The target was a DUF4224 domain-containing protein from Pseudomonadota: MFMTQQEVADLTGRSRASAQIRWLDDHRFGYVIGADGRPKVLRDVVLARLGASQQQKKEPRLRLTGS

The starting binder was a 126-residue nanobody: EVQLVESGGGVVQPGGSLRLSCAASGFTSGYGAIYWYRQAAGIERELIASIFSNGGTDYVKSVKGRFTISRDNSENTMYLQMNSLRAEDTGLYYCAKLRDYDDDGPPDDGYLEFYWGQGTLVTVSS

Structure prediction before any mutation:
């Protein structure tokens, strides 16, 4: 199942298709180009990519904490 | 400067409910998608739920049907309603937002960086 146009905009922080495509390329998300020229991203691909991001290297990282 | 502050964690009996809050500020492009992760002892953080600006939601299997994520855009706050809690739900709960690279440019090698809150502890005592 593909994400909606709004969900892709929320994921990438961009509204224009070309900017969304560049963002997806830069962050190594898989996508296809639809007939309307907009990127189509599978929901399962997004969930897997976001879940996998927590397996970053063991080296200490700066902790960004609230209060 | 993005800030995320979780609250609402506590101790609850199995079968009980809790509602977590995530107050968000400092976003330059509006709300965008916001995520909940959790981390149990000895386990890496796992994604559990997402919410989009239009109210659309996604859940992982382990919480689908028990947890409901919502947002109040006028308050810059999202909520995680957790029902039918079990001992396995014990852990630190974090809200998270992907870093906006418009200010800093794209990552060098495609890493996803998040802004994280400090986390709120949920304990389900059996």

The site was mostly helical. The nanobody's second binding loop, CDR2, met the target's polar Gln6, Glu7 and Asp10. Its long CDR3 reached from target Arg14 across Trp23, His27 and Phe29, while its framework lay along the helix bearing Leu47, Leu50 and Gln54. Numbering is sequential along each chain and follows no antibody scheme.

None of these binders was made or tested, and all structures and outcomes were computed. Each design was built on the best so far, called the baseline, and compared with it.

The first design, Y35F+L112T, changed binder Tyr35, which rested on target Leu50, and Leu112, which sat among target His27, Phe29, Arg49, Leu50 and Ser53. It came out far behind in the prediction, with no reliable binding position. Threonine may have been too small and polar for that patch, although the loss of Tyr35's hydroxyl could also have mattered.

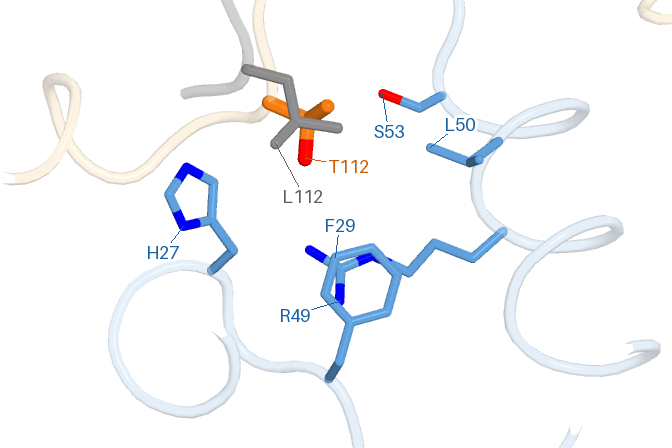
L112T beside target His27, Phe29 and Leu50, with the old side chain gray, the new one orange and target residues blue. Each close-up shows one of several predicted models, with close polar atoms joined by dashes; the text goes by what most predictions agree on, which may be fewer bonds.

D100H+D103P replaced two CDR3 aspartates. Asp100 formed a salt bridge with target Arg14, while Asp103 had no lasting contact. The modelled interaction got stronger, and this became the baseline. His100 hydrogen-bonded to the backbone of target Leu11, Thr12 and Gly13 and leaned on Trp23. Target Arg14 now met Pro103 and the backbone of binder Tyr101. Histidine's ring, able both to pack and to hydrogen-bond, plausibly outweighed the lost salt bridge, but neither mutation was tried alone.

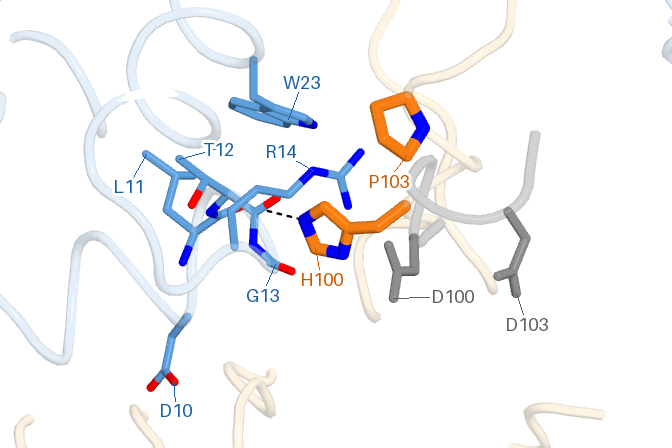
D100H+D103P with target Asp10 through Arg14 and Trp23.

In A33P+Y101P, prolines replaced binder Ala33, which grazed target Asp10, and Tyr101, whose backbone bonded to target Arg14. The predicted effect was negative. Pro101 kept that bond and Pro33 pressed against Asp10, but CDR2 lost its contacts with target Gln6, and binder Phe52 left Asp10. A rigid proline may have disturbed how the neighboring loop sat.

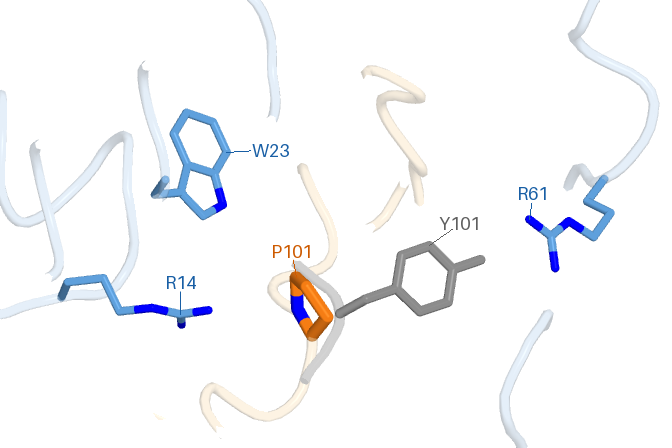
Y101P near target Arg14, Trp23 and Arg61.

G30P+L112I altered Gly30 in CDR1, which had no stable partner, and Leu112, now against target Trp23, His27, Phe29 and Arg49. The prediction was essentially level, so the baseline stayed. Pro30 gained no steady contact. Ile112 gave up Trp23 but reached target Leu50 and Ser53, and its backbone bonded to Gln56. The patch apparently accepted another hydrophobic side chain of leucine's size.

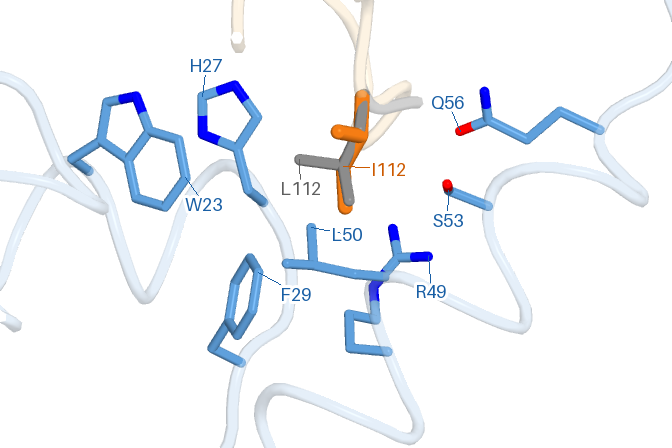
L112I among target Trp23, His27, Phe29, Arg49 and Leu50.

Y35W+S53R enlarged binder Tyr35, on target Leu50, and binder Ser53, which hydrogen-bonded to target Gln6 and Asp10. The modelled interaction got much weaker. Trp35 touched target Val46 as well as Leu50, but Arg53 retained only a bond from its backbone to Asp10, and the nanobody shifted. Either larger residue could have pushed it out of place.

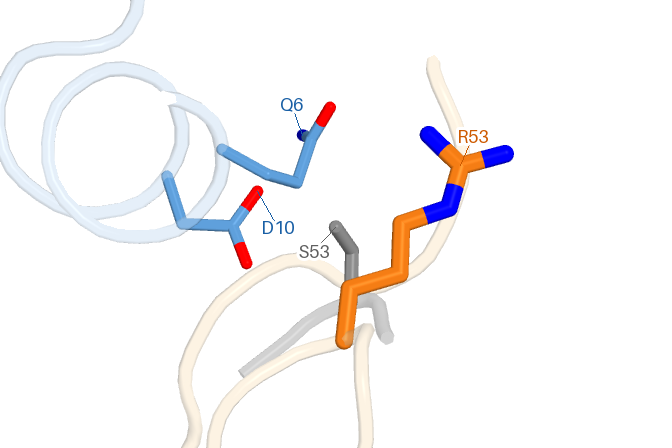
S53R facing target Gln6 and Asp10.

Next came F52K+P103A. Binder Phe52 lay across target Met3, Glu7 and Asp10, and Pro103 against target Arg14. This design fell far behind in the prediction and could not be placed with confidence. Lysine might seem a match for acidic neighbors, but it probably could not replace the packing of a flat ring. The loss of proline may have contributed.

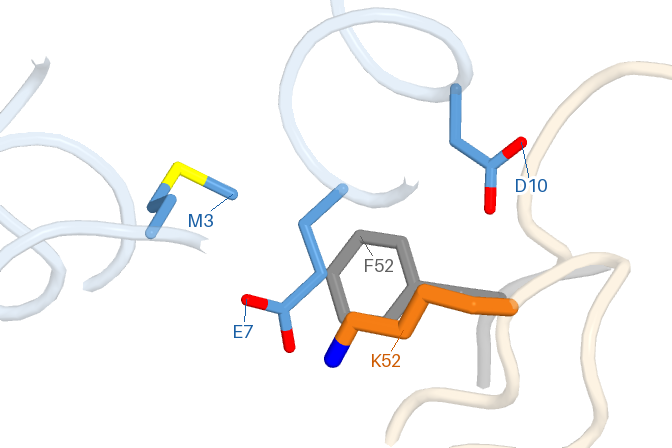
F52K beside target Met3, Glu7 and Asp10.

I34M+Y111E changed binder Ile34, which made no regular target contact, and Tyr111, which brushed target His27 and Arg49. The predicted effect was positive, and both mutations were carried forward. Met34 still had no steady partner, and Glu111 only skimmed His27. Elsewhere, binder Glu44 and Asp58 gained packing against target Gln56 and Leu47, respectively, while Phe52 lost target Asp10. These contacts did not clearly explain the gain.

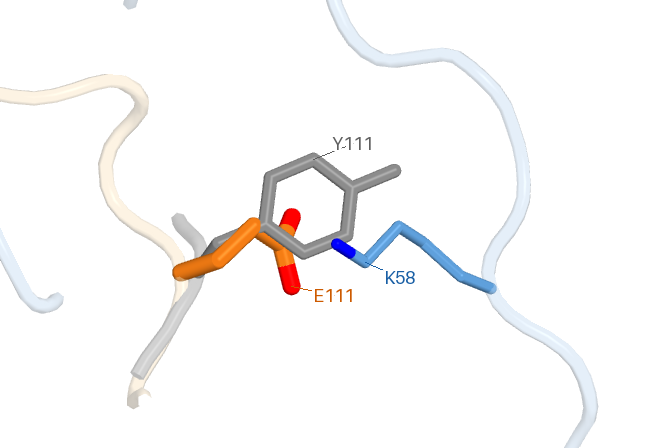
Y111E near target Lys58, with the old binder overlaid on the new pose.

A33R+H100Y replaced binder Ala33, against target Asp10, and His100, which bonded to the target backbone from Leu11 to Gly13 and touched Trp23. The predicted effect was strongly negative, and no dependable pose emerged. Tyrosine probably could not reproduce histidine's hydrogen bonds, and arginine may have crowded a spot that held only a methyl group.

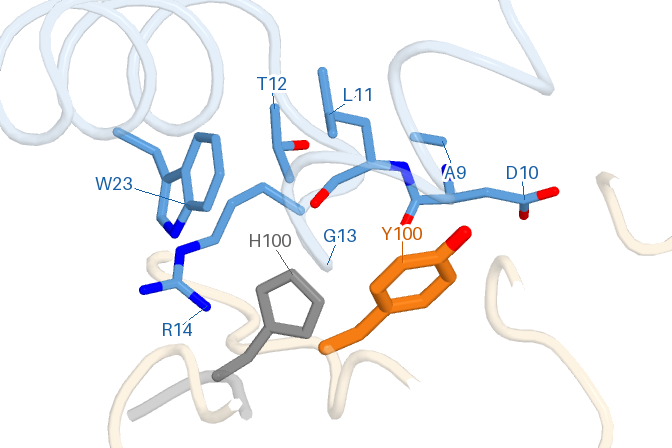
H100Y overlaid on the earlier pose, with target Ala9 through Arg14 and Trp23.

S53E+F114M returned to binder Ser53, the partner of target Gln6 and Asp10, and also changed Phe114, in faint contact with target Leu50, Ser53 and Gln54. The modelled interaction weakened. Glu53 kept the backbone bond but lost serine's side-chain bonds and put a negative charge near Asp10, a likely source of repulsion. Met114 remained at the fringe.

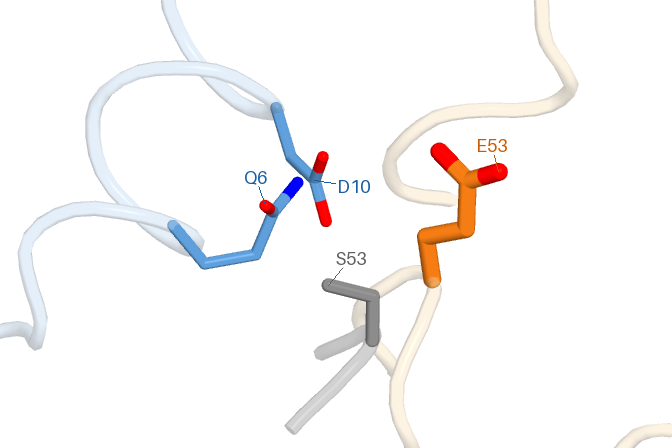
S53E alongside target Gln6 and Asp10.

In S53V+G110A, valine replaced the same hydrogen-bonding serine, and alanine replaced binder Gly110, which lightly met target Asp26, His27, Arg28 and Arg49. The pair came out far behind in the prediction, without a trustworthy pose. Valine has no hydroxyl, so the result fitted a need for serine's small polar group, though the added methyl at 110 could also have strained CDR3.

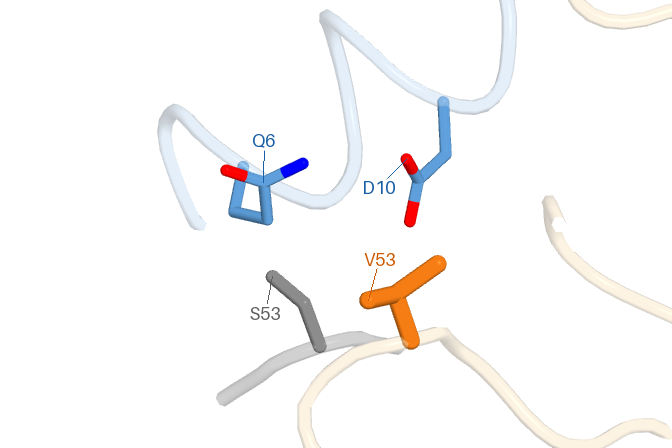
S53V with target Gln6 and Asp10.

P103T+D108Y changed binder Pro103, against target Arg14, and Asp108, hydrogen-bonded to target His27. The modelled interaction hardly changed, and the baseline stood. Neither new residue held a contact, but binder Phe52 returned to target Asp10 and Gly110's backbone bonded to target Arg49, perhaps offsetting the losses.

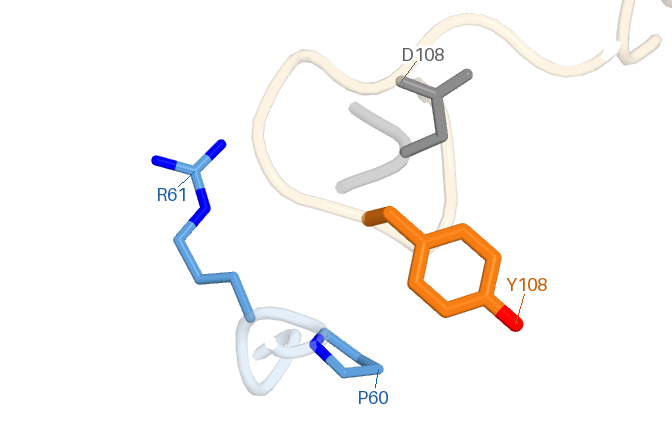
D108Y near target Pro60 and Arg61, with the old binder overlaid on the new pose.

P103E+D108P swapped those same partners of target Arg14 and His27. The predicted effect was again neutral, and neither mutation was kept. Glu103 only grazed Arg14, forming no salt bridge, and Pro108 had no lasting partner. The same Phe52 and Gly110 contacts appeared. Pro103 thus looked replaceable, which pointed toward F52K as the main problem in F52K+P103A.

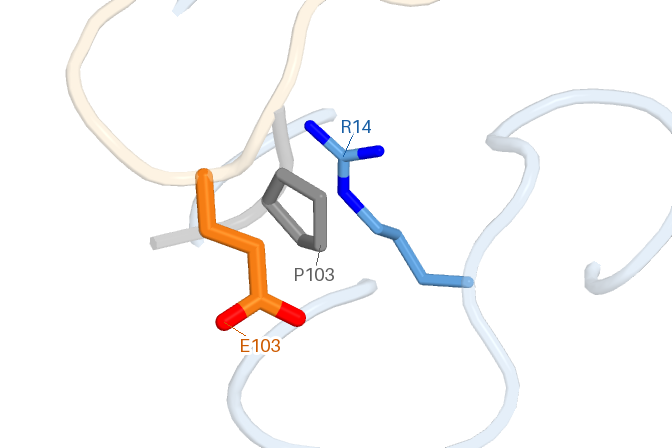
P103E next to target Arg14.

G56N+P106K altered Gly56 in CDR2, just within reach of target Glu7, and Pro106 in CDR3, which by then had no steady contact. The design came out ahead in the prediction and became the baseline. Asn56 packed against Glu7 and hydrogen-bonded to it, while Lys106 lay against target Asp26. Nearby, binder Pro107 met target His27, Asp109 formed a salt bridge with target Arg28, and Gly110 bonded to target Arg49, although Asp108 lost its bond to His27. Both the new CDR2 bond and a resettled CDR3 may have helped.

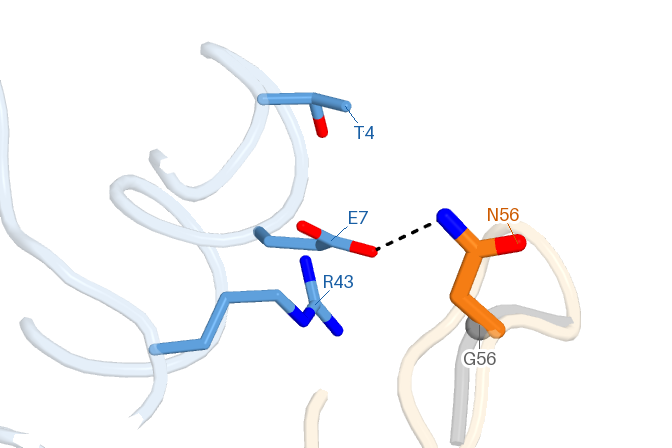
G56N with target Thr4, Glu7 and Arg43.

D109Y+F114K replaced binder Asp109, which held target Arg28 by a salt bridge and a backbone hydrogen bond, and Phe114, now resting on target Leu50. The modelled interaction became far weaker. Tyr109 merely brushed target Asp26, Lys114 scarcely reached Leu50, and binder Tyr37 and Glu44 lost packing against target Gln54. Breaking a charge pair and putting lysine beside a hydrophobic surface were both plausible costs.

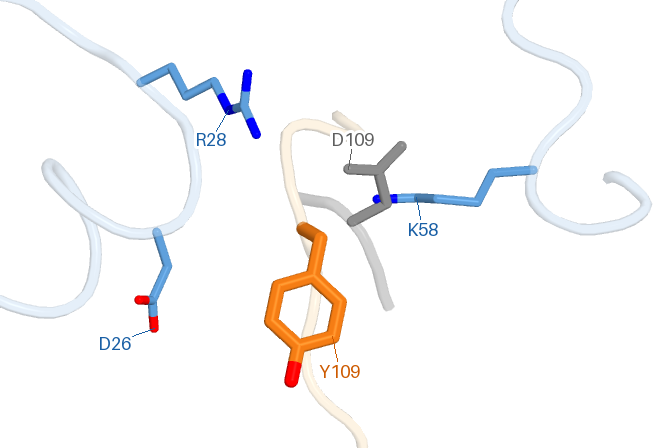
D109Y near target Asp26, Arg28 and Lys58.

N56K+L112E put charges at binder Asn56, bonded to target Glu7, and Leu112, nestled among target Trp23, His27, Phe29, Arg49 and Ser53. The prediction put it far behind, with no convincing placement. Burying glutamate against aromatic rings was probably costly, in line with the threonine design, but losing asparagine's bond may have added to it.

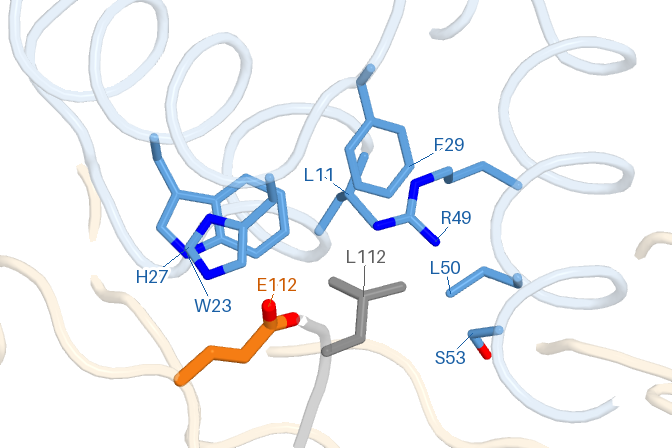
L112E overlaid on the earlier pose, among target Trp23, His27, Phe29 and Arg49.

D109N+E111K neutralized binder Asp109, the partner of target Arg28, and reversed the charge of Glu111, at the edge of target His27. It came out about even in the prediction, leaving the baseline in place. Asn109 and Lys111 made only glancing contact with those respective residues. The salt bridge therefore seemed dispensable, suggesting that D109Y+F114K had suffered more from tyrosine's bulk or the change at 114.

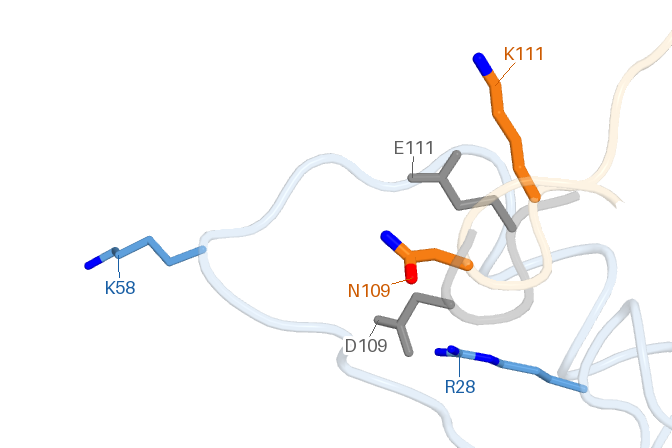
D109N+E111K with target Arg28 and Lys58.

The best design carried I34M+G56N+D100H+D103P+P106K+Y111E and came out far ahead of the start in the prediction, with a confidently modelled interface: EVQLVESGGGVVQPGGSLRLSCAASGFTSGYGAMYWYRQAAGIERELIASIFSNGNTDYVKSVKGRFTISRDNSENTMYLQMNSLRAEDTGLYYCAKLRHYDPDGKPDDGELEFYWGQGTLVTVSS

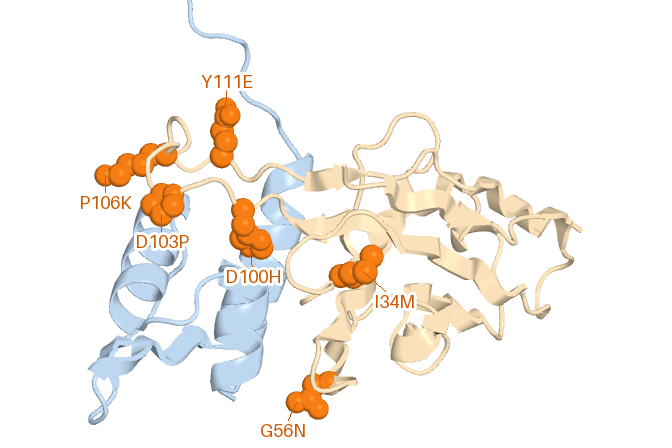
The final complex, with the target pale blue, the binder pale orange and mutated side chains as orange spheres.

At the target's acidic first helix, the predictions favored a binder with an aromatic Phe52 over Met3 and Glu7, plus neutral hydrogen-bonding side chains: Ser53 for Gln6 and Asp10, and Asn56 for Glu7. In CDR3, they favored His100 against the target backbone from Leu11 to Gly13, and leucine or isoleucine at 112 against target His27, Phe29 and Arg49. The binder's aromatic Tyr35, Tyr37, Phe114 and Trp116 covered the helix around target Leu50 and Gln54, while positions 103, 108 and 111 tolerated quite different residues.

Because mutations came in pairs, each single-position lesson remained an inference. With that limit, the predictions argued against polar or charged residues at binder position 112, lysine at 52 or 114, larger residues at 33, 35 or 100, and giving up serine at 53. A nearby opposite charge was not enough to justify a mutation: the favored designs preserved close packing and well-placed hydrogen bonds.